Client: A phenylalanine sits beside a tryptophan in a loop near the end of my target, a VOC family protein from Paenibacillus. What would suit that surface?

Target: MHIEQVKLFTAKLNETRHFYEHTLGLKVVEEDETSFAVQLGSTCLTLAASEPGTEPFYHLAMMIPNNLFQQAKVWARERLQLTRLDGDQDEVFFQNWNAYSMYFDDPAGNILELIGHPDLRHNVDGPFSARQLLWICEVGIVTDDVLALVERLREEHGLECWREPSEWFSPVGDRYGLLIAVKQGRIWFASDRPAQRFPLELTIRDIGPLRFG

Starting nanobody: QVQLVESGGGLVQPGGSLRLSCAASGSSFSGGSMGWYRQAPGKQRELVAHIIDDFLIKYADSVKGRFTISRDNAKNTVYLQMNSLKPEDTAVYYCNEADPRYVSSLSRLKQAYSSWGQGTQVTVSS

The predicted pose of the binder on its target:
Amino acid sequence: MHIEQVKLFTAKLNETRHFYEHTLGLKVVEEDETSFAVQLGSTCLTLAASEPGTEPFYHLAMMIPNNLFQQAKVWARERLQLTRLDGDQDEVFFQNWNAYSMYFDDPAGNILELIGHPDLRHNVDGPFSARQLLWICEVGIVTDDVLALVERLREEHGLECWREPSEWFSPVGDRYGLLIAVKQGRIWFASDRPAQRFPLELTIRDIGPLRFG
Amino acid sequence: QVQLVESGGGLVQPGGSLRLSCAASGSSFSGGSMGWYRQAPGKQRELVAHIIDDFLIKYADSVKGRFTISRDNAKNTVYLQMNSLKPEDTAVYYCNEADPRYVSSLSRLKQAYSSWGQGTQVTVSS
Repeated sequence: MHIEQVKLFTAKLNETRHFYEHTLGLKVVEEDETSFAVQLGSTCLTLAASEPGTEPFYHLAMMIPNNLFQQAKVWARERLQLTRLDGDQDEVFFQNWNAYSMYFDDPAGNILELIGHPDLRHNVDGPFSARQLLWICEVGIVTDDVLALVERLREEHGLECWREPSEWFSPVGDRYGLLIAVKQGRIWFASDRPAQRFPLELTIRDIGPLRFG
Repeated sequence: QVQLVESGGGLVQPGGSLRLSCAASGSSFSGGSMGWYRQAPGKQRELVAHIIDDFLIKYADSVKGRFTISRDNAKNTVYLQMNSLKPEDTAVYYCNEADPRYVSSLSRLKQAYSSWGQGTQVTVSS
């Protein structure tokens, strides 16, 4: 499953534009007074001004070459603050996923992740730079009924759970791209923020546009 | 209410092995997260191993490399394979489901149920 476009909303448009363009070093490909878009590898990420009085936040993961994971961590420490995890660690290994990750926040409180999958063959020569942010491979989808959302995605679009679904957390898709279905109120990993339902839009290759929120 | 039944304990010599099982009945595991705990006489209950959702496994330092947690969601069962057992591993072993709201961080992990089962006794002695 390949996520081609992501559109999110923010109450902090100028701060996030600076973060994605200058802190991460991504190319802004479109902008106006109410939105900007960056090219994140093969994914186009758009952030648009939110409805007044709302403060949306989301979870996204960005695929990186697994062989450059430690270089990516050095690169990140030079420009942002990595989230401190259990045991004062700044990285984590997900055993059942066979994946390595690090986390950080953007100015809007979006929970961002760099993830490397050793099972995927996308090794490249270094050094690590923003060019090795390869695509958005995870997008959090918050709902009141995770199993109903999983069934809808399966019936309407042929998207299967990557692993066995549960009532609170179900990854839908595959290692190339996951919709992380999460029940409202579940605390996002690497944060103290409960998952909340906010509007978002996706374009998935061979499926087309999907809207949530 | 979920009922948790621990089994597989017994008497074993140092260096031996045991495999514990925790079967849940009633509802399924709500967050997909389960933990093994142990309590030795006169000591507080401590976390031994935890499997969080589908993606994170953590062990107490005292059991790393010797114990392996695993699960079978189709059977609503979690296992603890205990190898190279030591007298210090002697305890009653319990399982519990983690509170689904807090399973995303080990530092905020809370058990889902305030009541515990009877547990299964593991005794390691010569």

Consultant: That is the target's Phe189, numbering each chain sequentially rather than by an antibody scheme. All structures and binding effects here are computed, not measured, and may be mistaken.

Client: What about Asp54→Gln and Phe55→Ile, in the binder's CDR2?

Consultant: The starting design has no reliable pose, so its contacts are unknown. Predicted affinity is about the same. The variant also lacks a clear placement, and the start remains the running best.

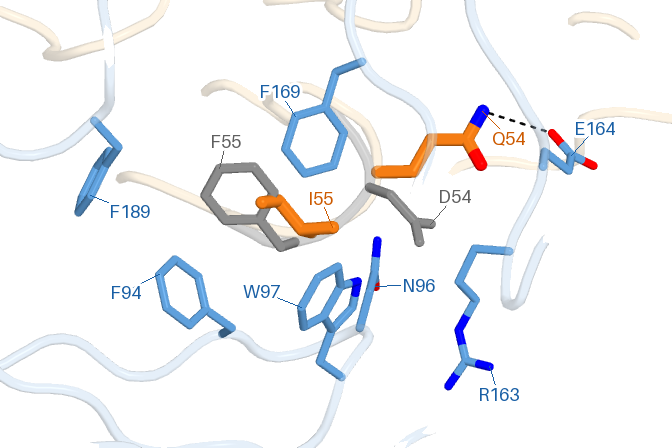
Phe55→Ile and Asp54→Gln near target Phe94, Trp97 and Phe189, with old side chains gray, new ones orange and target residues blue. These views use one predicted model apiece and draw its polar contacts as dashes; the text counts only contacts that most of the models share.

Client: And Arg101→Glu with Ser104→Gly, in CDR3?

Consultant: Neither old residue has known partners. Predicted affinity hardly moves. Reversing a charge and removing a side chain leave the pose unresolved, so the start stays.

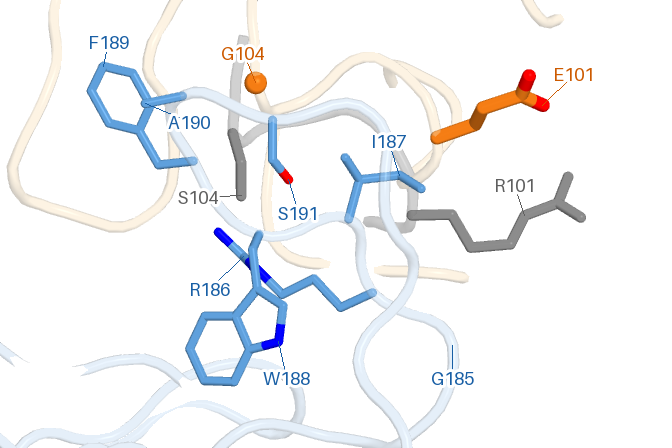
Ser104→Gly and Arg101→Glu beside the target stretch from Gly185 to Ser191.

Client: Asp53→Trp and Ile57→Tyr, in CDR2?

Consultant: Again the old contacts are unknown. Predicted affinity is lower, with no dependable pose to explain why, and both are dropped.

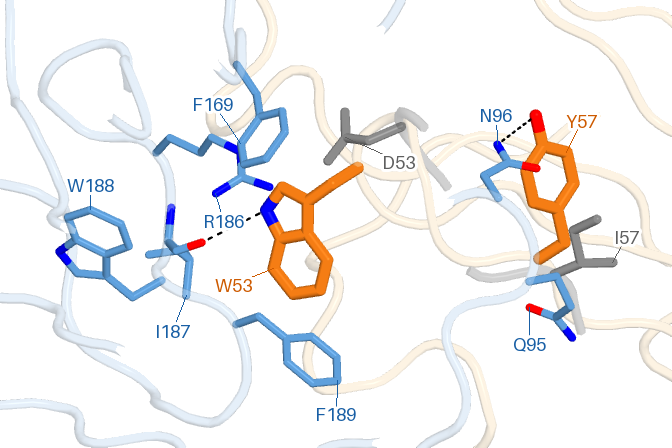
Asp53→Trp and Ile57→Tyr with target Gln95, Asn96, Phe169 and Arg186.

Client: What if Ile57→Tyr comes with Ser104→Gly and Ser105→Ile?

Consultant: Against the still unplaced start, predicted affinity is higher, making this the running best. A pose emerges: binder Tyr57 rests against target Gln95 and Asn96, hydrogen-bonding to both, while binder Gly104 and Ile105 graze target Phe189 and Ala190. The tyrosine and glycine bring no gain in their earlier pairings, so the isoleucine or the combination may be responsible.

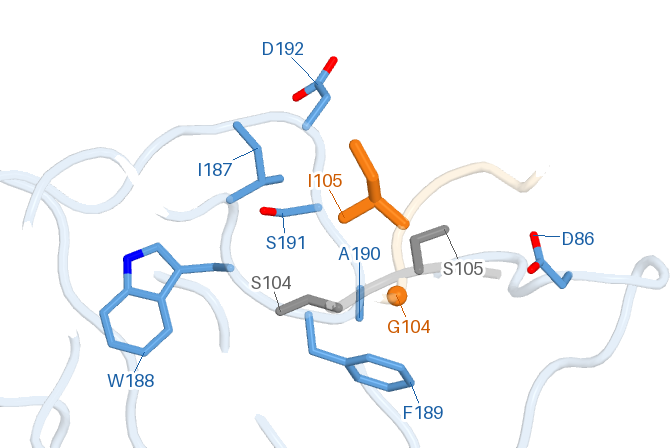
Ser104→Gly and Ser105→Ile near target Asp86, Phe189 and Ala190.

Client: Building on that, Leu56→Tyr and Arg101→Asp?

Consultant: Leu56 lies against target Val92, Phe94 and Phe189; Arg101 contacts target Trp168 and shares a backbone hydrogen bond with Ile187. The pair gives higher predicted affinity and is carried forward. Tyr56 keeps Val92 and Phe189, whereas Asp101 only brushes Ile187. Binder Phe55 loses a backbone bond to target Gln95, and binder Gly104 gains one to target Ala190. CDR3 may be seated better, though neither substitution can be credited alone.

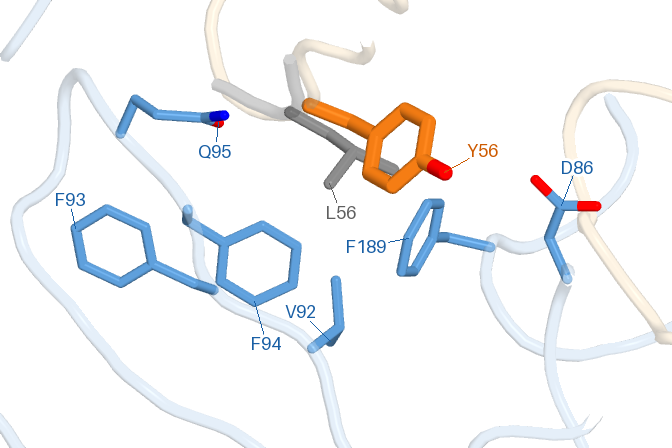
Leu56→Tyr among target Val92, Phe94 and Phe189.

Client: How do Val103→Gly and Arg108→Leu fare?

Consultant: Val103 lightly touches target Arg186, Ile187 and Phe189, and Arg108 forms a salt bridge with target Asp192. Predicted affinity is far lower, so neither is kept. Leu108 finds no stable partner, and CDR3 loses backbone bonds to target Arg84, Asp86 and Ala190. Losing the charge pair while adding a flexible glycine probably loosens the loop.

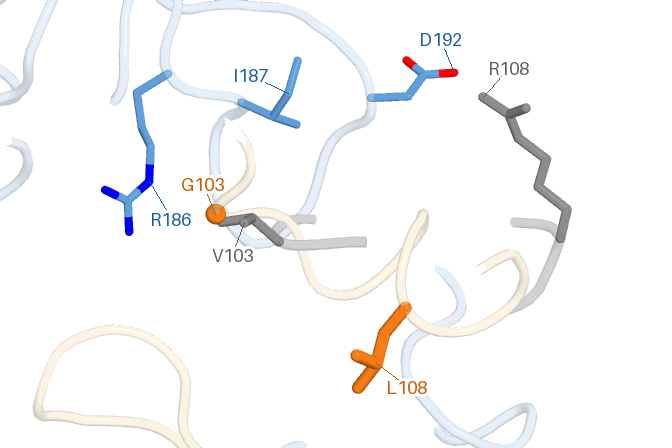
Val103→Gly and Arg108→Leu with target Arg186, Ile187 and Asp192.

Client: Asp54→Phe, Tyr57→Ile and Val103→Ala?

Consultant: Asp54 hydrogen-bonds to target Asn96 and Trp97 and contacts Arg163; Tyr57 holds target Gln95 and Asn96; Val103 is scarcely engaged. Predicted affinity is essentially unchanged, and the running best stands. Phe54 keeps the backbone bond to Asn96 and meets target Glu164, while Ile57 and Ala103 make only faint contact. A gain and a loss might be cancelling.

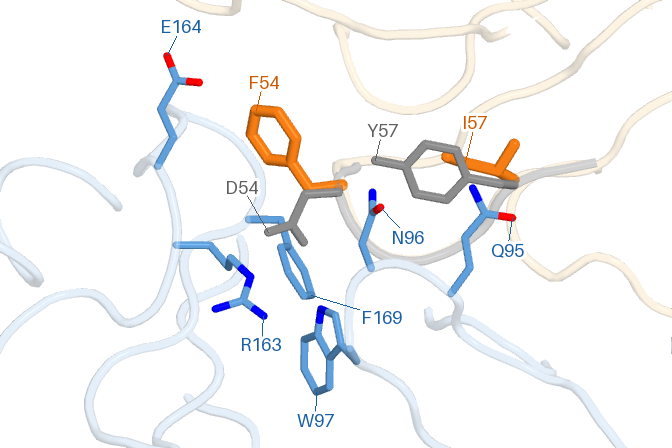
Asp54→Phe and Tyr57→Ile near target Gln95, Asn96, Trp97 and Glu164.

Client: What of Tyr57→Asn with Gly104→Trp?

Consultant: Tyr57 bonds to target Gln95 and Asn96, and Gly104 to the backbone of target Ala190. This variant has much lower predicted affinity and is discarded. No trustworthy pose remains, but tryptophan plausibly cannot fit where the two backbones meet.

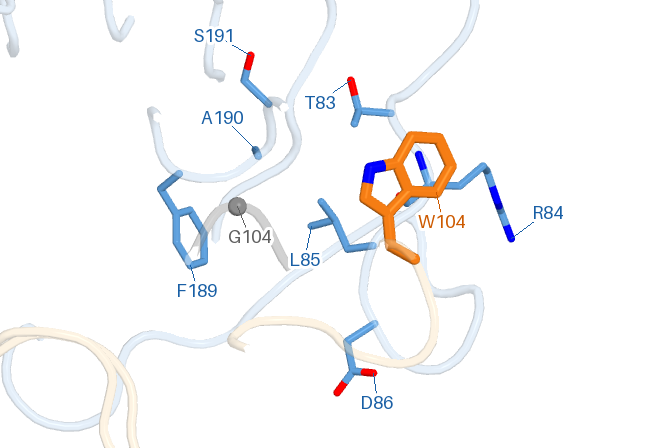
Gly104→Trp, with the variant laid onto the earlier pose, near target Leu85, Phe189 and Ala190.

Client: Phe55→Tyr, Pro100→Ile and Gly104→Ala?

Consultant: Phe55 nestles among target Phe94, Trp97, Phe169 and Phe189, Pro100 skims target Ile187, and Gly104 has its backbone bond. Predicted affinity is far lower than for the running best. The pose shifts: Tyr55 retains the aromatic neighbours, Ile100 has no lasting contact, and Ala104 merely grazes target Leu85, Asp86 and Asp88. Even a methyl may crowd position 104, although a hydroxyl in the aromatic cluster or the lost proline could also cost.

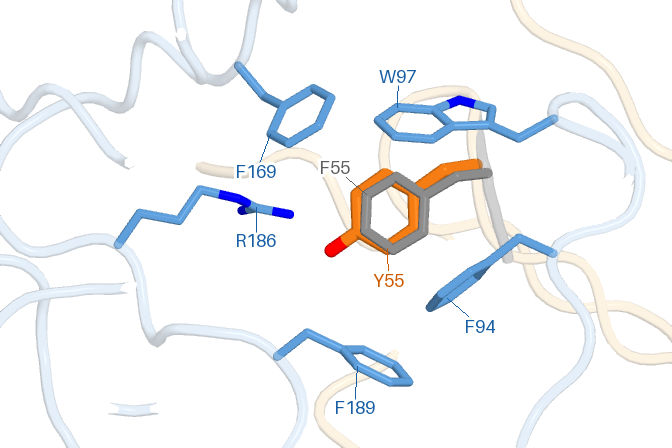
Phe55→Tyr among target Phe94, Trp97, Phe169 and Phe189.

Client: And Phe55→Met with Gly104→Tyr?

Consultant: The old residues hold that same aromatic cluster and target Ala190. Much lower predicted affinity rules the pair out. In a shifted pose, Met55 contacts target Phe94 and Trp97 and bonds to Gln95's backbone, but misses Phe169 and Phe189. Tyr104 engages nothing steadily, again suggesting that this position has little room.

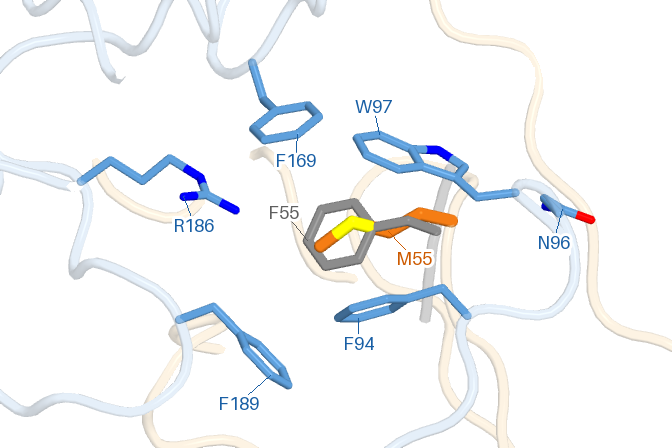
Phe55→Met with target Phe94, Trp97, Phe169 and Phe189.

Client: Tyr57→Pro and Ser107→Lys?

Consultant: Tyr57 sits on target Gln95 and Asn96; Ser107 lies against target Arg84 and Leu85, bonding to Arg84's backbone. Predicted affinity comes out far lower, and the running best is retained. The pose becomes uncertain. Proline cannot donate a backbone hydrogen bond, and lysine brings positive charge toward an arginine, so either could be at fault.

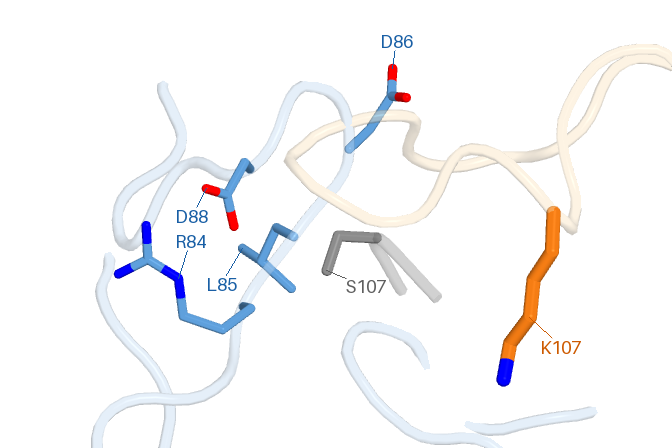
Ser107→Lys, with the variant laid onto the earlier pose, beside target Arg84, Leu85 and Asp86.

Client: What about Ser30→Tyr in CDR1, with Ile105→Val and Leu106→Trp?

Consultant: Ser30 brushes target Trp168. Ile105 contacts target Leu85 and Phe189 and bonds to Asp86's backbone, while Leu106 covers target Ala190, Ser191 and Asp192. With predicted affinity much lower, none is kept. Tyr30 does lean on target Trp168 and Arg186, but Val105 disengages and Trp106 only grazes target Ile187. The fit of CDR3 seems to depend on shape as well as hydrophobicity.

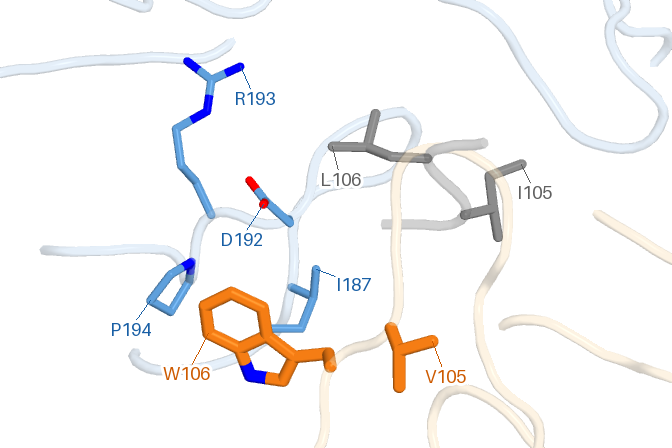
Leu106→Trp and Ile105→Val, with the old binder laid onto the new pose, near target Ile187 and Asp192.

Client: Ile105→Arg and Ser107→Lys?

Consultant: Both old residues grip the target's Arg84 to Asp86 stretch. Predicted affinity is lower, leaving the running best in place. The binder shifts, Arg105 just reaches target Asp192, Lys107 has no regular partner, and binder Arg108 loses its salt bridge. Long charged side chains probably suit the surface around target Leu85 poorly.

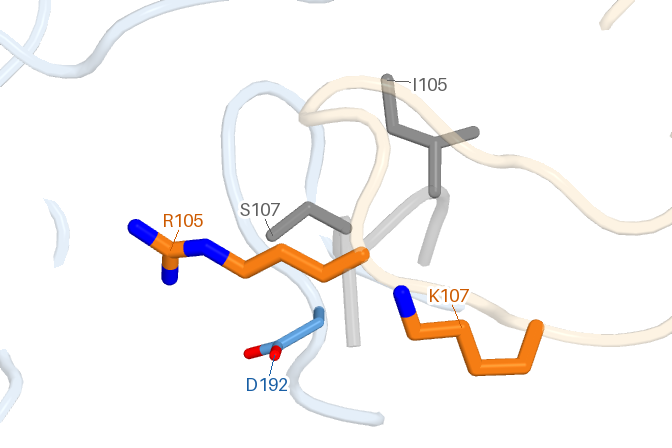
Ile105→Arg and Ser107→Lys, with the old binder laid onto the new pose, near target Asp192.

Client: Leu106→His and Arg108→His?

Consultant: Leu106 lies along target Ala190 to Asp192, and Arg108 pairs with that aspartate. The result is far lower predicted affinity, so both are rejected. His106 makes only glancing contact with target Arg84 to Asp86, and His108 holds nothing. Histidine, polar yet mostly uncharged, likely replaces neither leucine's packing nor arginine's charge.

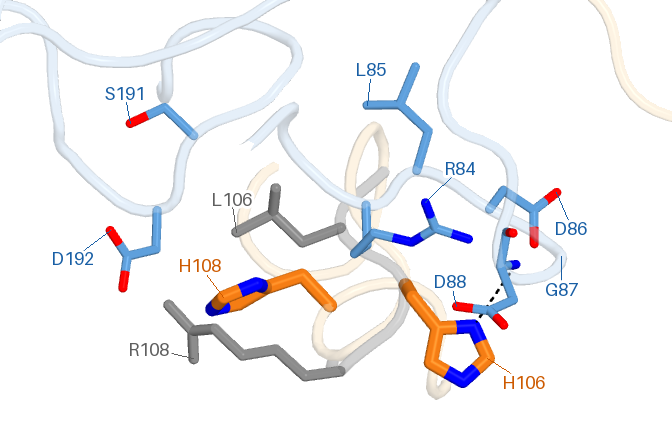
Leu106→His and Arg108→His with target Arg84, Asp86, Ser191 and Asp192.

Client: Tyr102→Pro and Ile105→Met?

Consultant: Tyr102 skims target Asp86, whose backbone bonds to Ile105 as that residue rests on target Leu85 and Phe189. Predicted affinity is much lower, and the variant is set aside. Pro102 meets Leu85, Met105 barely reaches Asp86, and binder Gly104 loses its backbone bond. Proline may reshape the loop, or methionine may fit less snugly than isoleucine.

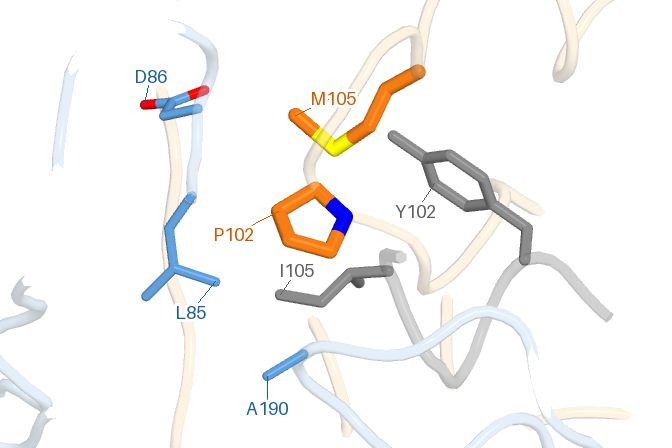
Ile105→Met and Tyr102→Pro, with the old binder laid onto the new pose, near target Leu85, Asp86 and Ala190.

Client: Asp54→Phe and Val103→Trp?

Consultant: Asp54 engages target Asn96, Trp97 and Arg163, while Val103 only brushes target Arg186, Ile187 and Phe189. Predicted affinity is higher, and both are kept. Phe54 retains the backbone bond to Asn96 and lies along target Glu164, Pro165 and Ser166; Trp103 presses against target Trp168 and Arg186. Binder Asp53 gains a hydrogen bond to Ser166, and binder Asp72 no longer sits close to the like-charged Glu164. Since the earlier variant with Phe54 shows no gain, tryptophan's broad ring may matter, but that variant also lacks Tyr57, so the credit is unresolved.

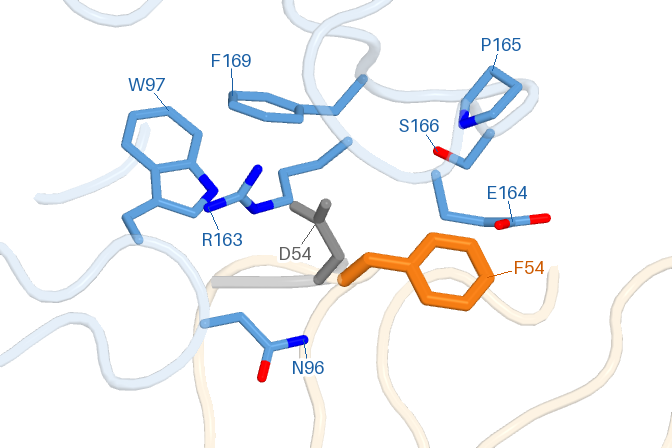
Asp54→Phe beside target Asn96, Glu164, Pro165 and Ser166.

Client: Which design is best overall?

Consultant: That one, carrying Asp54→Phe, Leu56→Tyr, Ile57→Tyr, Arg101→Asp, Val103→Trp, Ser104→Gly and Ser105→Ile. Its predicted affinity is far higher than the start's, and its interface is modelled with moderate confidence.

Final design: QVQLVESGGGLVQPGGSLRLSCAASGSSFSGGSMGWYRQAPGKQRELVAHIIDFFYYKYADSVKGRFTISRDNAKNTVYLQMNSLKPEDTAVYYCNEADPDYWGILSRLKQAYSSWGQGTQVTVSS

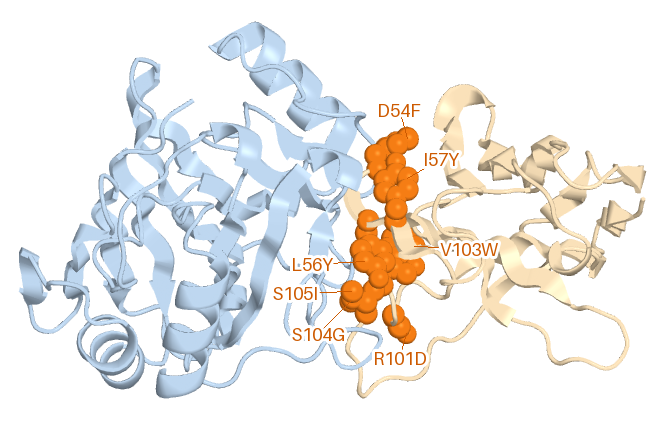
The whole final complex, target pale blue and binder pale orange, with side chains that differ from the start as orange spheres.

Client: So what does this target want from a binder?

Consultant: The predictions favor an aromatic CDR2: Phe55 in the target's cluster of Phe94, Trp97, Phe169 and Phe189, Tyr56 on target Val92 and Phe189, Tyr57 on target Asn96, and Phe54 along target Pro165. Flanking them, binder Asp53 and Lys58 form salt bridges with target Arg186 and Asp86, respectively.

In CDR3, they favor a large ring at 103 against target Trp168, glycine at 104 against target Ala190, aliphatic Ile105 and Leu106, small Ser107 beside target Arg84, and positive Arg108 facing target Asp192. They disfavor side chains at 104, positive charges at 105 and 107, prolines at 57 and 102, and losing the arginine at 108. Because every variant combines substitutions, these preferences are inferences, but the recurring warning is to avoid disturbing CDR3's backbone hydrogen bonds to the target.